# Side-chain replacements in an antibody Fv designed against the C-1027 apoprotein

The target was the antitumor antibiotic C-1027 apoprotein of *Streptomyces globisporus*.

Target sequence: APAFSVSPASGLSDGQSVSVSVSGAAAGETYYIAQCAPVGGQDACNPATATSFTTDASGAASFSFVVRKSYTGSTPEGTPVGSVDCATAACNLGAGNSGLDLGHVALTFG

Starting Fv, with heavy (HC) and light (LC) chains each numbered sequentially: VH: QVQLQESGPGLVKPSQTLSLTCSFSGFPLITAMLAVGWIRQPSGKGLEWLAHILGDDNKNYNPSLKSRLTISKDTSKNQVSLKITSVTAADTAVYFCAREITKYGYIDSWGQGTLVTVSS VL: DIQMTQSTSSLSASVGDRVTITCRASQSISNKLNWYQQKPGKAVKLLIYWASNLQSGVPSRFSGSGSGTDYTLTISSLQQEDFATYFCQQDLNNLPTFGQGTKLEIK

Predicted structure:
Amino acid sequence: APAFSVSPASGLSDGQSVSVSVSGAAAGETYYIAQCAPVGGQDACNPATATSFTTDASGAASFSFVVRKSYTGSTPEGTPVGSVDCATAACNLGAGNSGLDLGHVALTFG
Amino acid sequence: QVQLQESGPGLVKPSQTLSLTCSFSGFPLITAMLAVGWIRQPSGKGLEWLAHILGDDNKNYNPSLKSRLTISKDTSKNQVSLKITSVTAADTAVYFCAREITKYGYIDSWGQGTLVTVSS
Amino acid sequence: DIQMTQSTSSLSASVGDRVTITCRASQSISNKLNWYQQKPGKAVKLLIYWASNLQSGVPSRFSGSGSGTDYTLTISSLQQEDFATYFCQQDLNNLPTFGQGTKLEIK
Repeated sequence: APAFSVSPASGLSDGQSVSVSVSGAAAGETYYIAQCAPVGGQDACNPATATSFTTDASGAASFSFVVRKSYTGSTPEGTPVGSVDCATAACNLGAGNSGLDLGHVALTFG
Repeated sequence: QVQLQESGPGLVKPSQTLSLTCSFSGFPLITAMLAVGWIRQPSGKGLEWLAHILGDDNKNYNPSLKSRLTISKDTSKNQVSLKITSVTAADTAVYFCAREITKYGYIDSWGQGTLVTVSS
Repeated sequence: DIQMTQSTSSLSASVGDRVTITCRASQSISNKLNWYQQKPGKAVKLLIYWASNLQSGVPSRFSGSGSGTDYTLTISSLQQEDFATYFCQQDLNNLPTFGQGTKLEIK
């Protein structure tokens, strides 16, 4: 089963780098990773920090990701949602692609 | 208002390189949440996905064609380009560019297509 | 590589008919199945994503169903503008593949 972890995931500061580790995914496969929160019934993601990664031959990847306490949000399709403040919205860091959902990790700031 | 428009040479001789350009508007291609890609359709046949490029410049190619394909983007011009080397008659098709939503894995907007004929 | 098969290449129907178009995957695709409509001279249009979700702006007479390897697109009451070619597509493994298409023609 795939595993997706983020450390640290709590006590975060705006602009902090966190460590992301993926294992058990498909080998040599491309995934996206993005910070998102539900806002007004919409999935409000940060397009500025969203990135992709490719797993190695064992289905693993490890890298740093910069999280934001607040950001200008949009849906995955690019529809503007407005400002997202993770002090009040339930922000998470999630990864996957159409073939495999790697999950998400709640992010708490402060 | 997402719009995509293909441009290409119309006619290409065998063994030459086919170059295609997709000009798009209504969104910038600067985030890994979006991709622009190419799909082709030979006359009277089905659709074949060729390649896409994500806003963070990551690229994926159809493995059966990968050695002949190069995809690139020019973010300042809102353009994505595809090159196909060593063309043959089998490369004759209508070529579409299209926007893909990375999270969901579907194509939400297509261009109208441009015909490329490979002939002596 | 995941092959998508639409066993019917052409289908004749009349306005008002209920039409069902089928699509079979060579392996389970976990409902990652999309349907597209193609008309001559027009951009291809997304109708249904993830087997059963109707894309915004698509009339409610269109619906999708299925699971595993077998999927269907249904048009509950065919309209004049629905005569077109319909393609299924999967994207389970970063290699999207399409069915051969089903052309829906006026009877």

All structures and outcomes below came from prediction, and no affinity was measured.

## 1. HC position 106

The first candidate changed Y to R at HC position 106, where tyrosine hydrogen-bonded to target E77. Predicted affinity stayed about level, and the starting design remained the parent. Arginine formed a salt bridge with E77, apparently an even trade once small packing losses elsewhere were included.

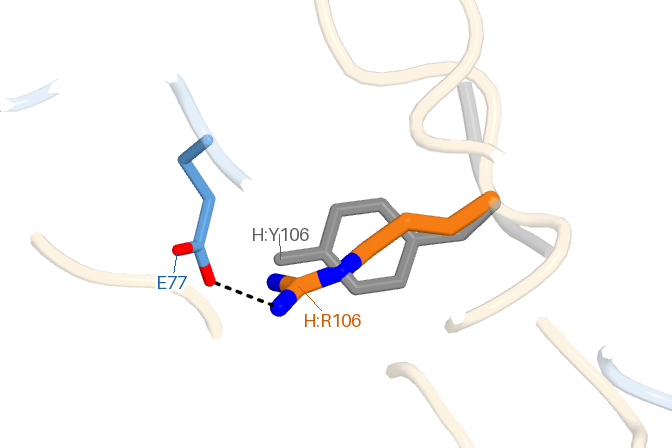
Y to R at HC position 106 beside target E77, with the old side chain gray, the new one orange and the target blue. The close-ups each come from a single predicted structure, whose polar contacts are dashed; the text goes by what most predictions agree on, which may be fewer bonds.

## 2. HC positions 101 and 103

I to V at HC position 101 accompanied K to M at HC position 103. Isoleucine lay against target P76 and E77, while lysine touched target Y32 and P76 and paired with D43. The modelled interaction got weaker. Valine kept the isoleucine's contacts, but methionine retained only P76. The lost salt bridge was a plausible cause, although neither replacement was tested alone.

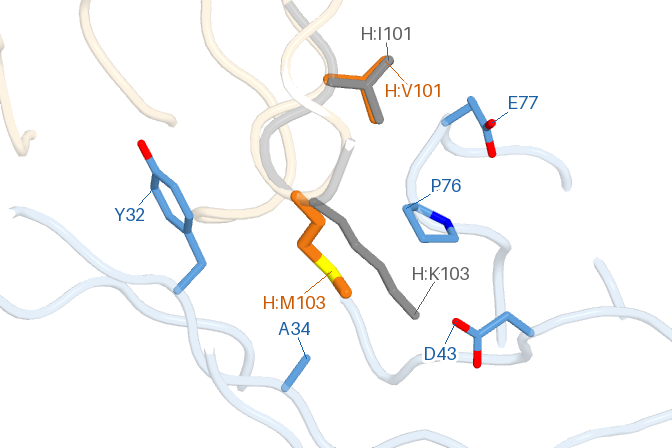
I to V at HC position 101 and K to M at 103, with target Y32, D43, P76 and E77.

## 3. HC position 32

A to G at HC position 32 removed a methyl group from a residue nestled against target T51 and S52. Predicted affinity fell sharply. Glycine only grazed that surface, and neighboring HC T31 lost its hydrogen bond to target P47. Poorer filling and a more flexible loop may both have contributed.

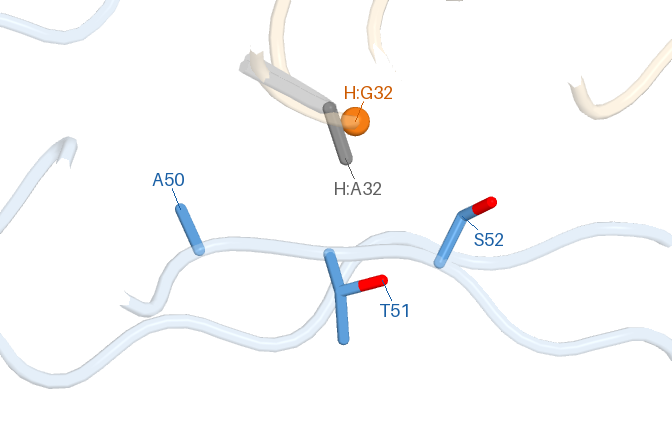
A to G at HC position 32, with target A50, T51 and S52.

## 4. LC position 32

This candidate changed K to Q at LC position 32, where lysine made only glancing contact with target S98. It was a poorer predicted binder. Glutamine rested on S98 and hydrogen-bonded to its backbone, but the bonds from HC Y106 to target E77 and from LC N94 to target E29 disappeared, perhaps outweighing that gain.

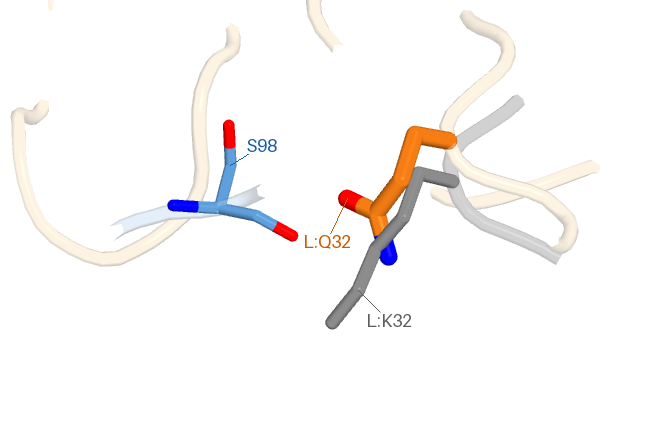
K to Q at LC position 32, with target S98.

## 5. HC position 56

D to S at HC position 56 replaced an aspartate hydrogen-bonded to target T51 and S52, including the S52 backbone. The replacement was predicted to diminish binding greatly. The complex could not be modelled reliably; serine was probably too short to reproduce the carboxylate's network.

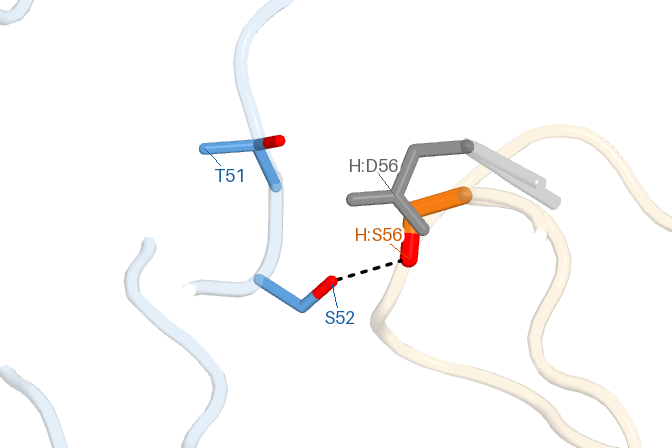
D to S at HC position 56, with target T51 and S52.

## 6. HC position 31

The next replacement was T to M at HC position 31, where threonine touched target P47 and hydrogen-bonded to its backbone. Predicted affinity fell. Methionine reached target P47, A50 and P76, but this broader contact by a flexible chain may not have repaid the lost hydrogen bond.

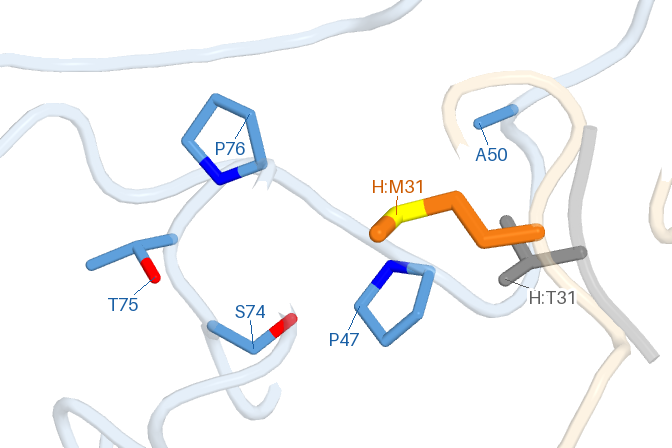
T to M at HC position 31, with target P47, A50 and P76.

## 7. HC positions 56 and 58

D to N at HC position 56 was combined with N to H at HC position 58. Both original residues hydrogen-bonded to target S52, and the aspartate also to T51. The candidate was a far poorer predicted binder, with no dependable placement on the target. Disruption of this polar network seemed likely, but the replacements' effects could not be separated.

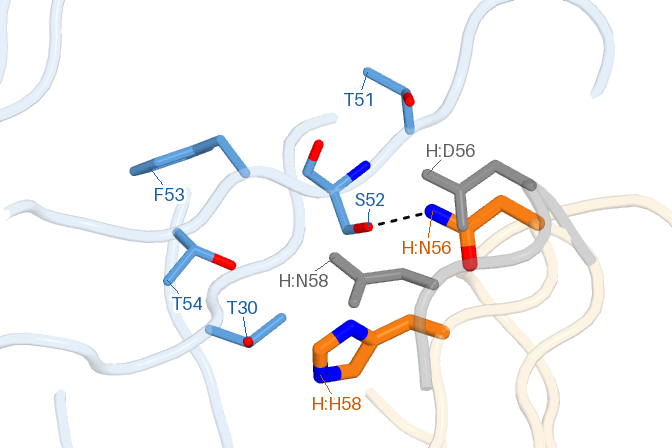
D to N at HC position 56 and N to H at 58, with target T30, T51 and S52.

## 8. HC positions 33 and 58

M to W at HC position 33 came with N to L at HC position 58. Methionine sat among target C45, P47, A50 and P76, and asparagine hydrogen-bonded to target S52. The modelled interaction became much weaker, and its geometry was uncertain. Crowding by tryptophan, the leucine side chain's inability to hydrogen-bond, or both could have been responsible.

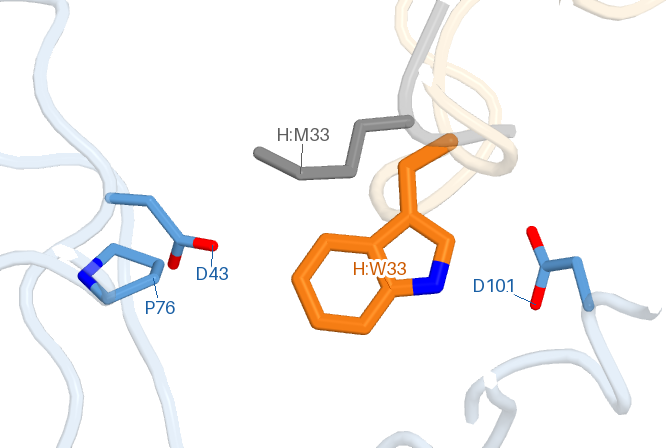
M to W at HC position 33 near target D43 and P76, with the parent superimposed on the candidate's pose.

## 9. HC position 101

I to N at HC position 101 put an amide where isoleucine had leaned on target P76 and E77. Predicted affinity fell steeply. No trustworthy binding mode emerged, but a polar group presumably suited the nonpolar proline ring badly.

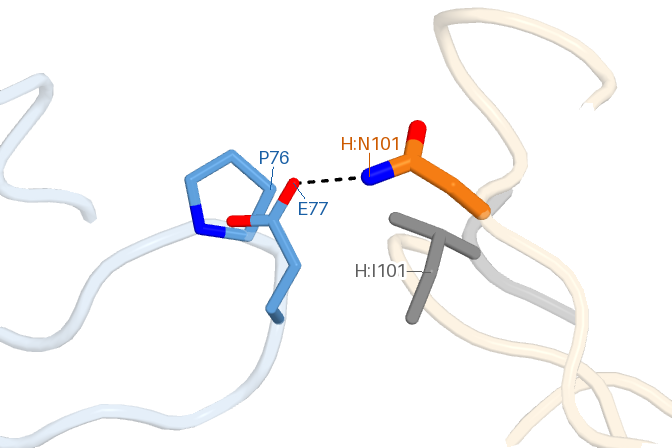
I to N at HC position 101, with target P76 and E77.

## 10. HC position 31

T to F at HC position 31 replaced the threonine that touched target P47 and bonded to its backbone. This was predicted to boost binding, and the candidate became the parent. Phenylalanine spanned target P47, A50, P76 and G78. Because methionine had covered much of this patch without benefit, the rigid, flat ring or its reach to G78 probably mattered more than hydrophobicity alone.

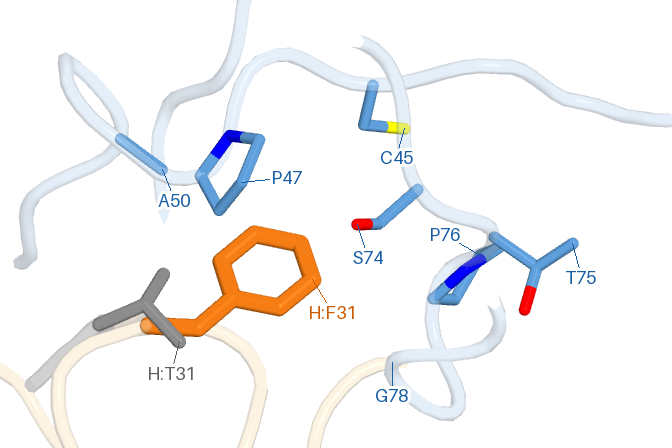
T to F at HC position 31, with target P47, A50, P76 and G78.

## 11. HC position 31 and LC position 31

F to T at HC position 31 removed the ring from target P47, A50, P76 and G78, while N to D at LC position 31 altered a residue without persistent target contact. The modelled interaction weakened. Threonine regained its bond to P47, and the aspartate made no lasting contact. Loss of the ring was the likelier cause, although the added charge could have contributed.

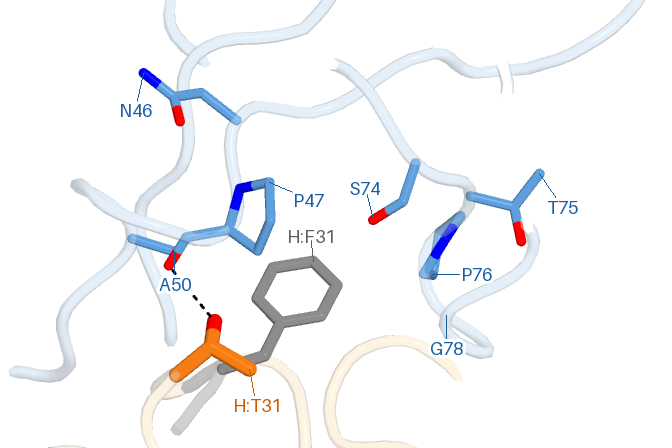
F to T at HC position 31, with target P47, A50, P76 and G78.

## 12. HC positions 31 and 56

F to S at HC position 31 was paired with D to N at HC position 56. Phenylalanine had covered the patch around target P47 and P76, and aspartate had bonded to target T51 and S52. A much poorer predicted binder resulted. Serine touched only P47, and asparagine bonded only to T51, so either loss might have driven the decline.

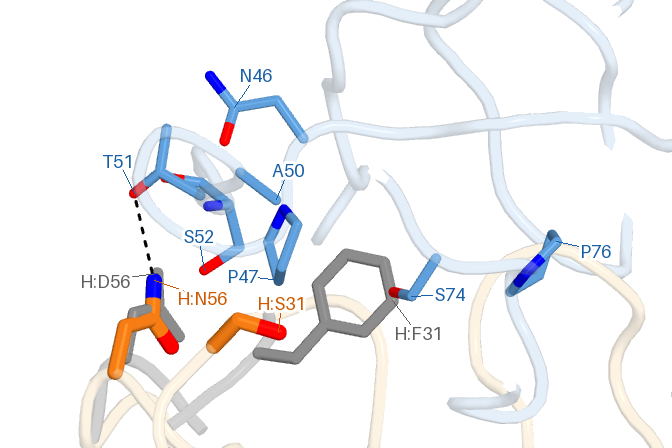
F to S at HC position 31 and D to N at 56, with target P47, T51, S52 and P76.

## 13. HC position 54

L to W at HC position 54 enlarged a residue that scarcely reached target S52. Predicted affinity rose, and the replacement was carried forward alongside HC F31. Tryptophan lay across target T30, Y31, Y32 and S52, suggesting that its broad ring covered strand surface that leucine had left unused.

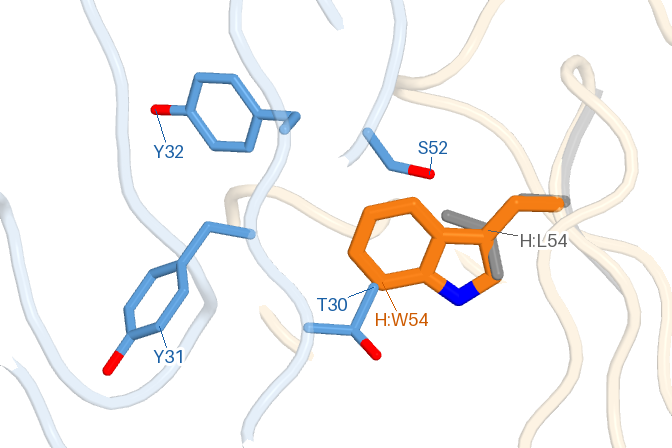
L to W at HC position 54, with target T30, Y31, Y32 and S52.

## 14. LC positions 91 and 93

This candidate combined D to A at LC position 91 with N to R at LC position 93. Aspartate hydrogen-bonded to target S98 through both backbone and side chain, while asparagine brushed target E29 and S98. The modelled interaction got stronger, and both replacements entered the parent.

Alanine kept the backbone bond, and arginine only skimmed E29. New backbone hydrogen bonds joined HC K103 to target S98 and LC N94 to target E29, and LC W50 settled against S98. Better loop seating or a more positive charge near E29 might have helped, but neither replacement could be credited alone.

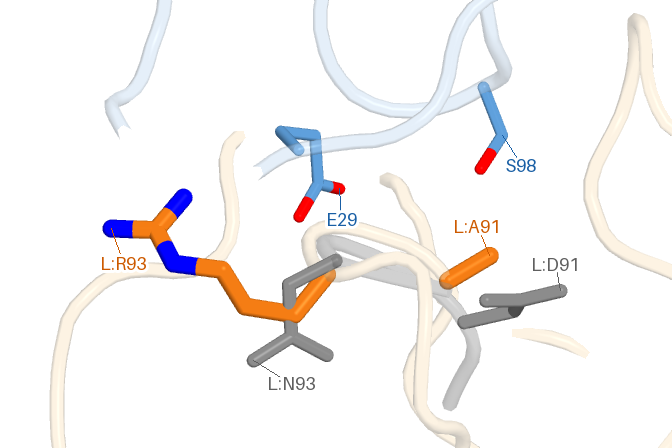
D to A at LC position 91 and N to R at 93, with target E29 and S98.

## 15. HC position 33

M to Y at HC position 33 replaced a methionine that now contacted target Y32, C45 and P76. The change was predicted to diminish binding severely, and the parent was retained. Tyrosine touched target C45, A50, T75 and P76 and hydrogen-bonded to S74, but HC F31 lost contact with A50 and P76. The rings appeared to compete for the same surface.

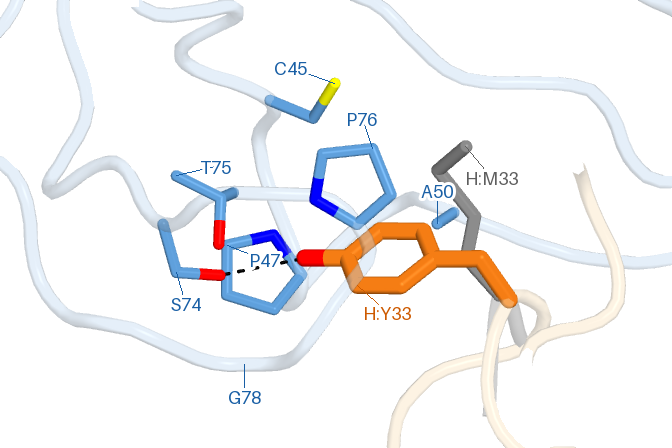
M to Y at HC position 33, with target C45, A50, S74, T75 and P76.

## Final design and interface preferences

Candidate 14 was the best overall and a far better predicted binder than the starting Fv. It carried HC F31, HC W54, LC A91 and LC R93.

Final sequence: VH: QVQLQESGPGLVKPSQTLSLTCSFSGFPLIFAMLAVGWIRQPSGKGLEWLAHIWGDDNKNYNPSLKSRLTISKDTSKNQVSLKITSVTAADTAVYFCAREITKYGYIDSWGQGTLVTVSS VL: DIQMTQSTSSLSASVGDRVTITCRASQSISNKLNWYQQKPGKAVKLLIYWASNLQSGVPSRFSGSGSGTDYTLTISSLQQEDFATYFCQQALRNLPTFGQGTKLEIK

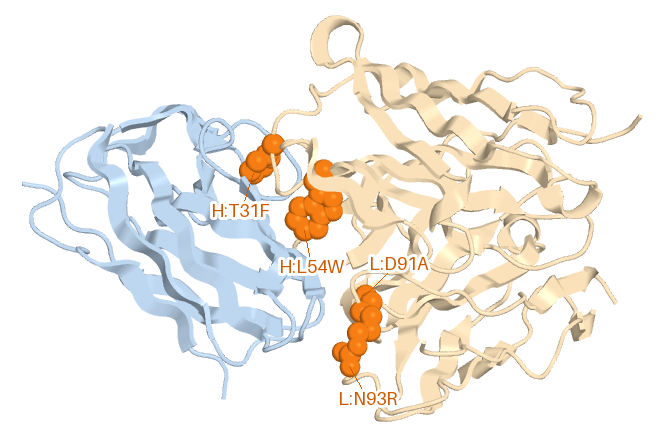
The final complex, with the target pale blue, the binder pale orange and side chains differing from the start as orange spheres.

The predictions favored phenylalanine at HC 31, over the patch around target P47 and P76, and tryptophan at HC 54, across target T30 to Y32. Nearby, they preferred alanine to glycine at HC 32, flexible methionine at HC 33 and nonpolar isoleucine at HC 101. The favored polar contacts were hydrogen bonds from HC D56 and probably HC N58 to the target T51–S52 strand, and probably the salt bridge from HC K103 to target D43. LC A91 and R93 were favored as a pair, near target S98 and E29.

The models disfavored bulky aromatics at HC 33, an amide at HC 101, glutamine at LC 32 and every candidate lacking HC D56. Extra contacts alone did not ensure higher predicted affinity, particularly when they displaced existing ones.